# Designing a minibinder against a fructose PTS IIA subunit

A histidine sat on a strand in the middle of the site, with arginines on one side and a hydrophobic patch on the other. It belonged to our target, the fructose PTS transporter subunit IIA from Actinomycetota.

The target sequence: MTELVTTELVDLDLAPTDRRAAVRSLAERLRVAGRVTDLERFLADVEDREAQMSTGLPGGIGIPHCRSEAVTVPTLAIGRSAQGVDFGADDGPARLIFLIAAPEGGAADHLTVLAALARRLMRAEFTKTLLNATDPAAVAAYVGAEVAS

The starting minibinder, 92 residues long: MEEEEKRRRREKKLRKFKKWFKFLLSNFIDAVRENEVDDDELLKMIKEFIEFFDDFLEEVDDDELKEEVLEFKELFLKQVSEIIEEYKRKKQ

Predicted starting complex, target first:
Amino acid sequence: MTELVTTELVDLDLAPTDRRAAVRSLAERLRVAGRVTDLERFLADVEDREAQMSTGLPGGIGIPHCRSEAVTVPTLAIGRSAQGVDFGADDGPARLIFLIAAPEGGAADHLTVLAALARRLMRAEFTKTLLNATDPAAVAAYVGAEVAS
Amino acid sequence: MEEEEKRRRREKKLRKFKKWFKFLLSNFIDAVRENEVDDDELLKMIKEFIEFFDDFLEEVDDDELKEEVLEFKELFLKQVSEIIEEYKRKKQ
Repeated sequence: MTELVTTELVDLDLAPTDRRAAVRSLAERLRVAGRVTDLERFLADVEDREAQMSTGLPGGIGIPHCRSEAVTVPTLAIGRSAQGVDFGADDGPARLIFLIAAPEGGAADHLTVLAALARRLMRAEFTKTLLNATDPAAVAAYVGAEVAS
Repeated sequence: MEEEEKRRRREKKLRKFKKWFKFLLSNFIDAVRENEVDDDELLKMIKEFIEFFDDFLEEVDDDELKEEVLEFKELFLKQVSEIIEEYKRKKQ
């Protein structure tokens, strides 16, 4: 019933270049959409996870993620940054950021989303489609279809 | 010169693949240790890892890269039984 990613959870012109500010910007979309009930708790949980292992991946990708009591349903927010945001990848800043959030006590929903995303992001065509997109609704539909199980 | 460039491209692709795979595996192992997965999720995640290998292998047309990825896949498959045993201990 609740979609993993919706139009409102996509920001194709993500403005912040600082990692924490970028995550906050995407998390605010999650809060407004009712997916996150306690923004500061959620941000602390994301930061705690990031501190364990940075989430920058090759190809200009950042995948900040966490399980949190502040999350109501499994959800995904997507940011595209022209300037790039440093998530710690060897090859430079992230141009595409996927904020994955899952509730506590549920199944390992974030792992399912992460694995499905990883398989798609290894393909240059998937990444190019997202980098060239102009319509947040089309992005939400495309990514939702590719990572839904 | 041409062979050196091909070798560098192959090594770069392999590093990218390994980085993504190790990232996924680390997150999965952590979830098993934290008792965050059930029987269905464990099996689903093992299947996802196998498909991650197979998807990459289908797109590779370099025999040496295929061999390196297949060797890496074999190591993972041997590790699968260890992951399952750790899960069983955590279940009770």

Every complex here was a model, and every binding outcome a prediction drawn from it, with nothing measured. The binder laid its first helix across that histidine, His65, and its second against the target's Arg119. Each round mutated the binder and compared it with the baseline, the best design so far.

## The Pro58 loop and the His65 strand

Round 1 paired Trp20→Val with Phe52→Tyr and underperformed in silico. Tryptophan had reached the target's Ile61, Ile63 and Leu121 and hydrogen-bonded to its Pro58 backbone. Little valine did none of this, while Tyr52 kept the old contacts, so an underfilled patch was the likelier cause.

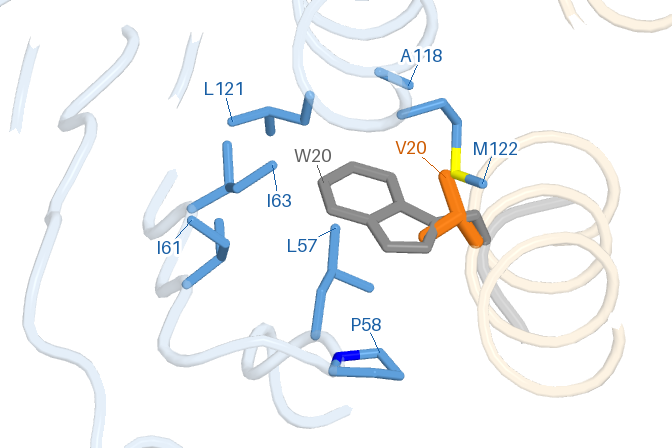
Trp20→Val near Leu57, Pro58 and Met122, with the old side chain gray, the new one orange and target residues blue. Each close-up shows one of several predicted models, with close polar atoms joined by dashes; some don't hold up in repeat predictions, and the text doesn't count them.

In round 2, Trp20→Tyr and Asn35→Asp came out ahead in the prediction. Tyrosine gave up the target's isoleucines but kept the hydrogen bond and nestled against Pro58. Binder position 35, a previously idle loop residue, now formed a salt bridge with the target's Arg67. Either could have helped, and both entered the baseline.

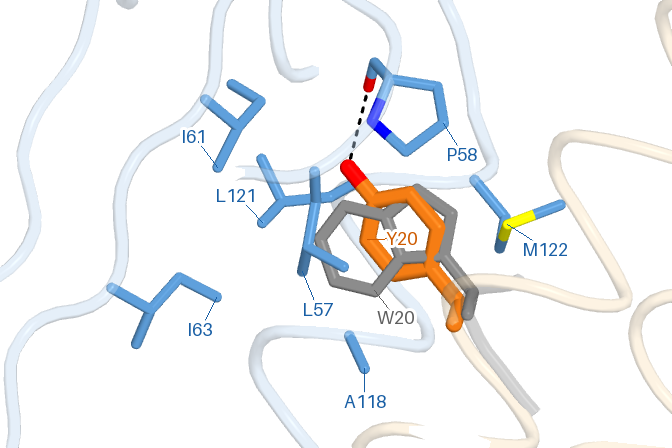
Trp20→Tyr among the target's Leu57, Pro58, Ile63 and Leu121.

Phe23→Ile with Glu48→Pro, in round 3, was predicted to be neutral. Isoleucine lost the target's Leu57, His65 and Leu114, proline lost the Arg119 salt bridge, and the binder's Tyr20 lost its hydrogen bond. New bonds from the binder's Lys19 to the target backbone perhaps compensated. The baseline stood.

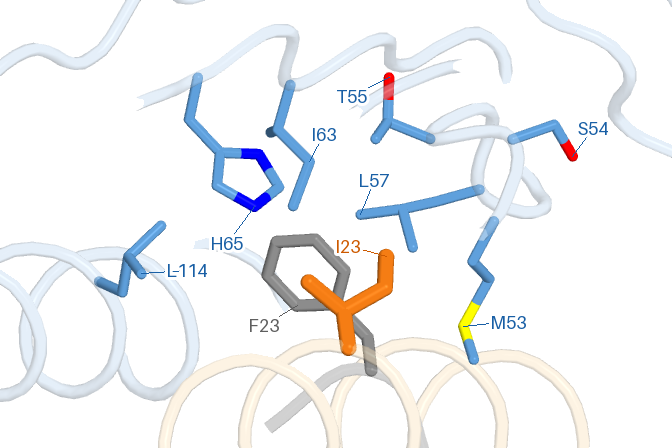
Phe23→Ile beside the target's Thr55, Ile63 and His65.

Round 4's Lys16→Arg and Phe28→Leu were expected to hurt. Arginine reproduced lysine's contacts with the target's Pro58, Leu121 and Met122. Leucine, though, no longer reached the target's Leu111, which may have mattered more.

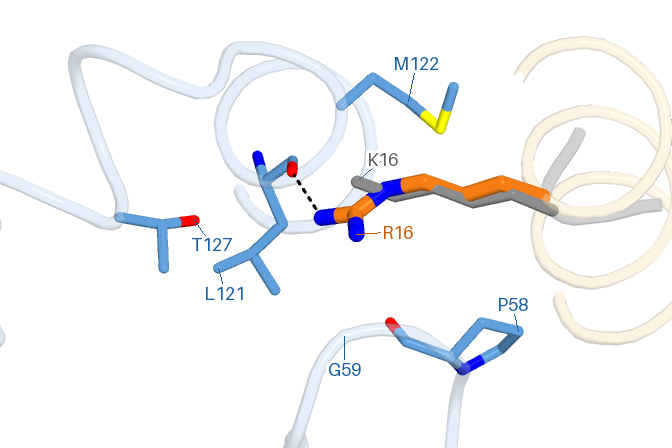
Lys16→Arg near the target's Pro58, Leu121 and Met122.

## Around Arg119

Round 5 brought Phe52→Trp and Asp55→Tyr to the second helix, and came out behind in the prediction. The larger ring at 52 found no new partners, and Tyr55 leaned on the target's Arg119 without aspartate's salt bridge. Crowding or the lost charge could have been responsible.

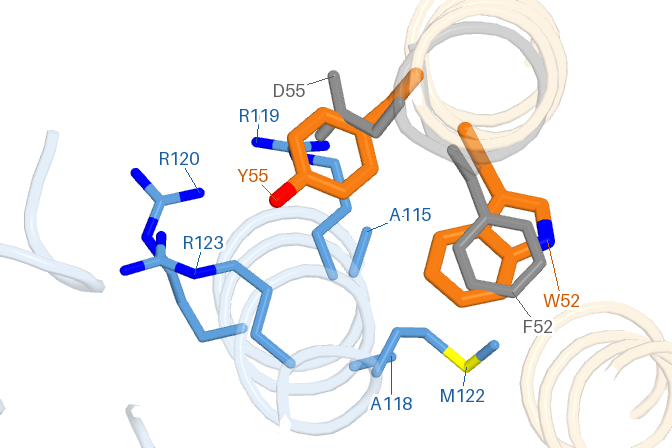
Phe52→Trp and Asp55→Tyr facing the target's Ala118, Arg119 and Met122.

Asp30→Gly and Glu48→Asp made little predicted difference in round 6. Asp30 had only grazed the target. The shorter acid at 48 traded the Arg119 salt bridge for a hydrogen bond to the target's Thr112, again suggesting that this bridge was dispensable.

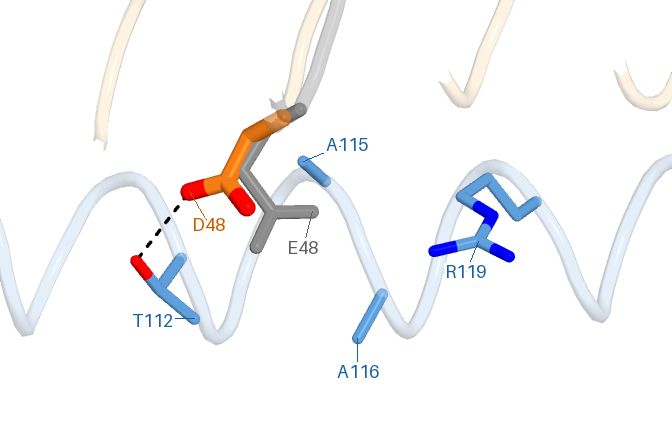
Glu48→Asp near the target's Thr112, Ala115 and Arg119.

In round 7, Glu51→Leu with Glu68→Met outperformed in silico and became the baseline. Leucine gave up a salt bridge but still rested against the target's Arg119, whose long aliphatic stem can suit a hydrophobic neighbor. Position 68, on the binder's third helix, had no lasting target contact either way.

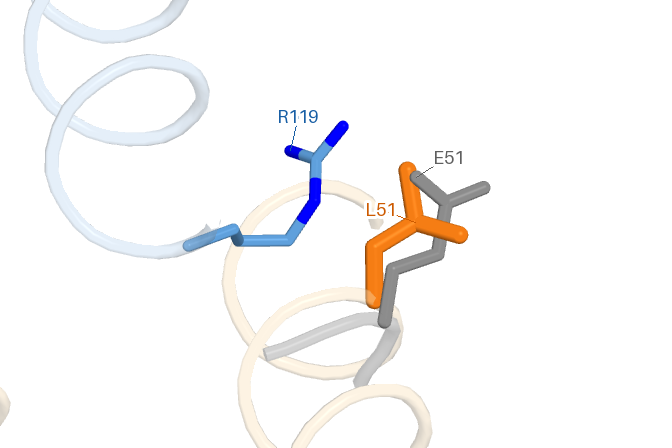
Glu51→Leu against the target's Arg119.

## The flanks of His65 and the helix beyond

Round 8, Ala31→Phe plus Glu34→Gly, was predicted to be neutral and was not kept. The new ring spread over the target's Arg67, Ala107, His110 and Leu111, while glycine surrendered a salt bridge to Arg67. Gain and loss may have cancelled.

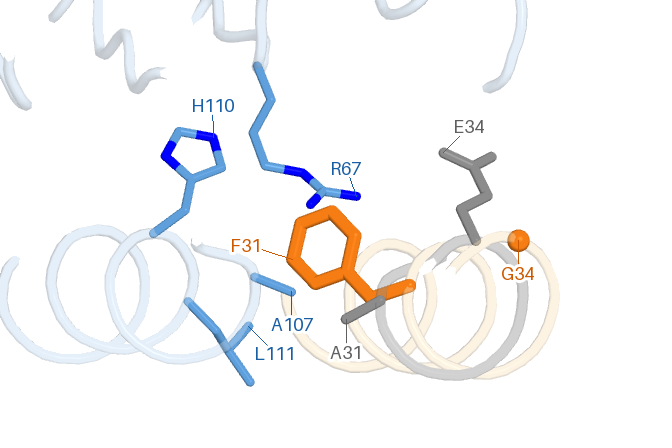
Ala31→Phe and Glu34→Gly by the target's Arg67, His110 and Leu111.

Round 9 moved a hydroxyl, through Tyr20→Phe and Phe23→Tyr, and the swap was expected to hurt. Phe20 could not hydrogen-bond to the target's Pro58. Tyr23 bonded to the target's Ser54 backbone but left Leu114. The hydroxyl apparently served better at 20.

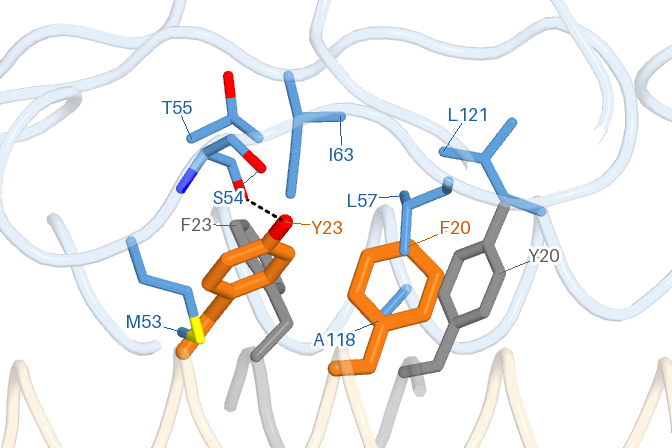
Tyr20→Phe and Phe23→Tyr near the target's Ser54, Leu57 and Ile63.

With Phe28→Tyr and Leu51→Glu, round 10 underperformed in silico. Tyrosine sat more fully against the target's Leu111, and glutamate restored the Arg119 salt bridge, so the new contacts did not explain the decline. Together with round 7, it hinted that leucine suited position 51.

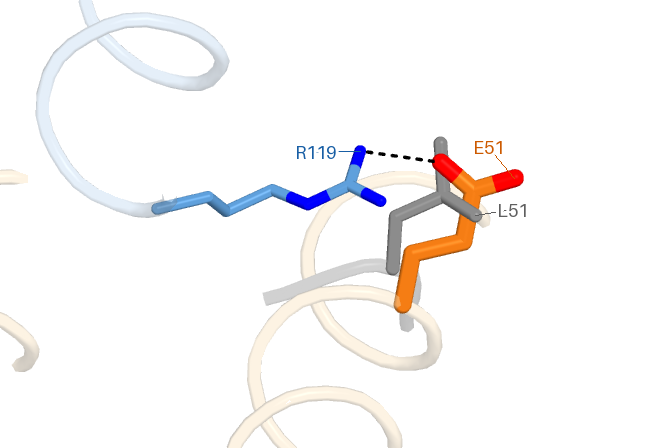
Leu51→Glu beside the target's Arg119.

Ser26→Ile and Glu41→Lys were predicted to be deleterious in round 11. Isoleucine kept serine's contact with the target's Met53 but could not hydrogen-bond to Arg49. Lysine touched the target's Ala108 just as glutamate had, though the reversed charge may also have counted.

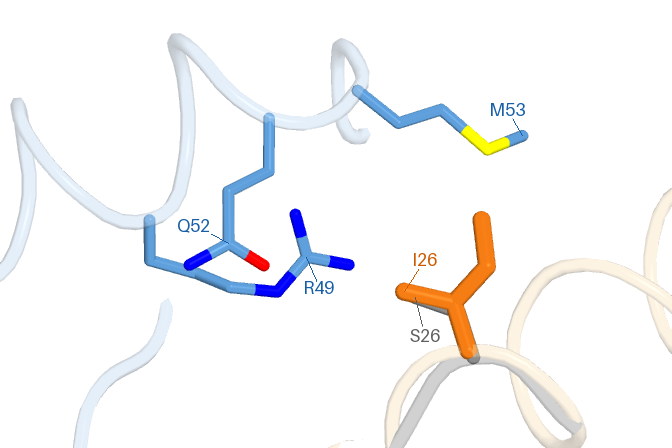
Ser26→Ile near the target's Arg49, Gln52 and Met53.

Round 12 combined Phe23→Tyr with Ser26→Asp and came out far behind in the prediction. The binder shifted on the target. Tyr23 left His65 and Leu114 for backbone bonds to Ser54 and Gly56, Asp26 only brushed Arg49, and Tyr20 let go of Pro58. Possibly the new hydroxyl drew the helix out of place.

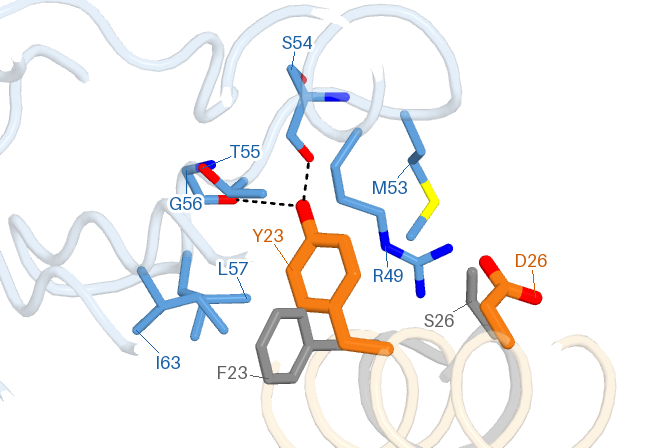
Phe23→Tyr and Ser26→Asp by the target's Arg49, Ser54 and Gly56.

In round 13, Phe23→Glu with Glu59→Arg was expected to hurt badly. No reliable binding arrangement emerged, so the explanation was tentative. A charge replaced the ring that had covered the target's Leu57, Ile63 and Leu114, and an arginine replaced the acid paired with the target's Arg123, inviting repulsion.

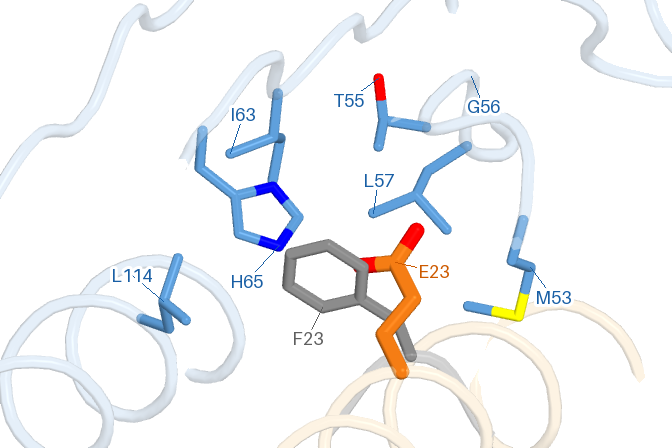
Phe23→Glu, laid onto the earlier design's pose, near the target's Leu57, Ile63 and His65.

## The polar rim and the Leu57 patch

Round 14's Asp30→Gly and Asp38→Thr were predicted to be neutral. Asp30 by now formed a salt bridge with the target's Arg49, yet removing it had no apparent cost. Binder position 38, in a loop, had no stable partner before or after.

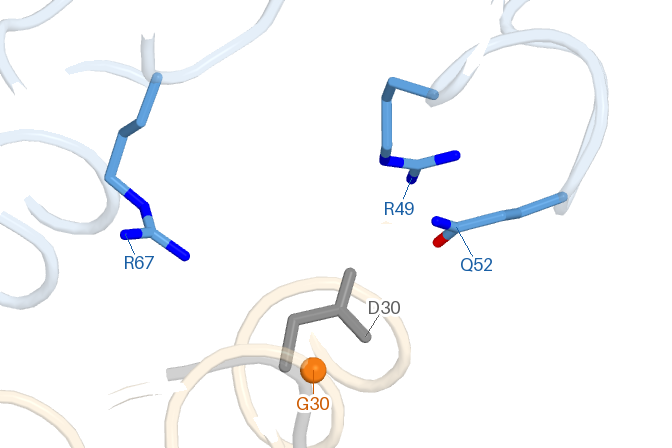
Asp30→Gly near the target's Arg49, Gln52 and Arg67.

Tyr20→Phe with Asp35→Asn, in round 15, came out behind in the prediction. Both the hydrogen bond to the target's Pro58 and the salt bridge to its Arg67 vanished. That fitted round 2, but still did not separate the two positions.

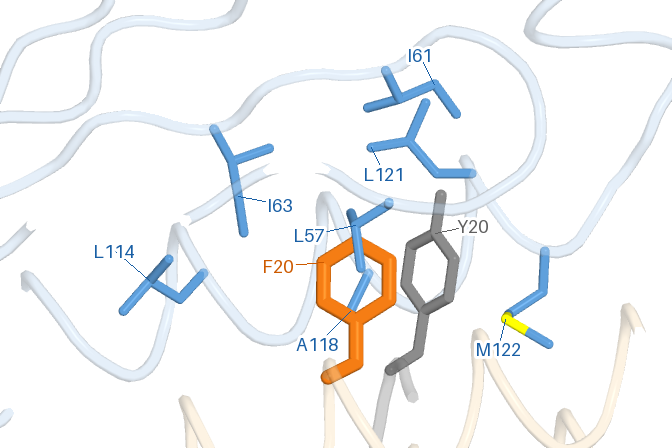
Tyr20→Phe among the target's Leu57, Ile63 and Leu121.

Round 16 introduced Lys44→Gln and Phe49→Met, which were predicted to be beneficial and joined the baseline. Lysine's salt bridge to the target's Asp109 gave way to glutamine's hydrogen bonds with Asp109 and Thr112, plus contact with Ala108. An amide can both donate and accept, which may have suited this polar spot. Binder position 49 only skimmed Leu111 either way, though an effect within the binder remained possible.

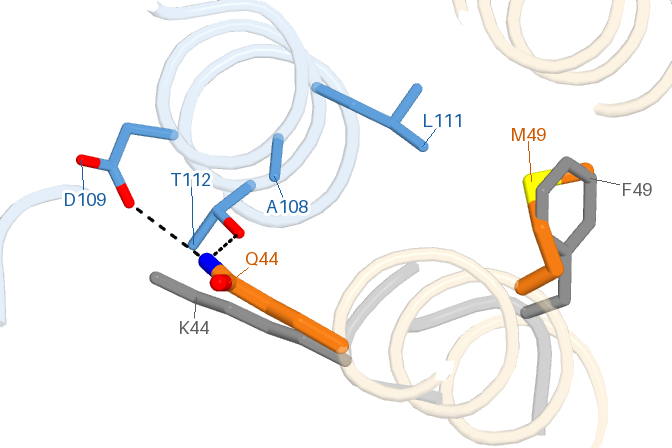
Lys44→Gln and Phe49→Met near the target's Ala108, Asp109, Leu111 and Thr112.

In round 17, Tyr20→Leu and Phe28→Tyr underperformed in silico. Leucine kept most of the hydrophobic contacts but lost the target's Pro58 altogether, and Tyr28 loosened its touch on Leu111. Either loss could have contributed.

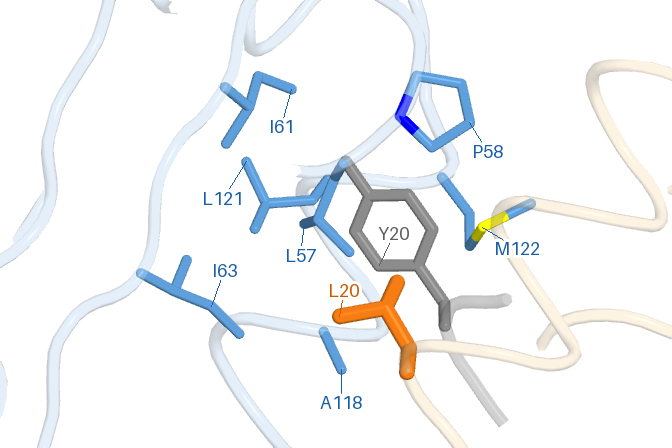
Tyr20→Leu among the target's Leu57, Pro58 and Met122.

## What this target wants from a binder

The best design came from round 16 and carried Trp20→Tyr, Asn35→Asp, Lys44→Gln, Phe49→Met, Glu51→Leu and Glu68→Met. It far outperformed the start in silico, with a confidently modeled interface.

Its sequence: MEEEEKRRRREKKLRKFKKYFKFLLSNFIDAVREDEVDDDELLQMIKEMILFFDDFLEEVDDDELKEMVLEFKELFLKQVSEIIEEYKRKKQ

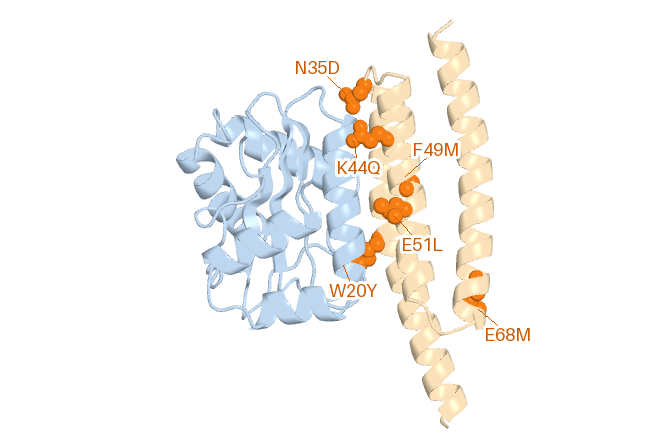
The final complex, with the target pale blue, the binder pale orange and side chains that differ from the start as orange spheres.

Mutations always came in pairs, so each preference was an inference. The predictions favored a hydrophobic center on the binder: tyrosine at 20, covering the target's Leu57 and Leu121 while bonding to its Pro58 backbone; phenylalanine at 23, over Ile63 and His65; and phenylalanines at 28 and 52, against Leu111 and Met122.

Around that center, they favored Asp35 toward the target's Arg67, Gln44 toward Asp109 and Thr112, Leu51 along Arg119, a small serine at 26, and acids at 55 and 59 toward Arg123. Salt bridges from binder positions 30 and 48 seemed optional.

The predictions argued against side chains at 20 that could not donate a hydrogen bond, tyrosine or a charge at 23, leucine or tyrosine at 28, and extra bulk at 52 and 55.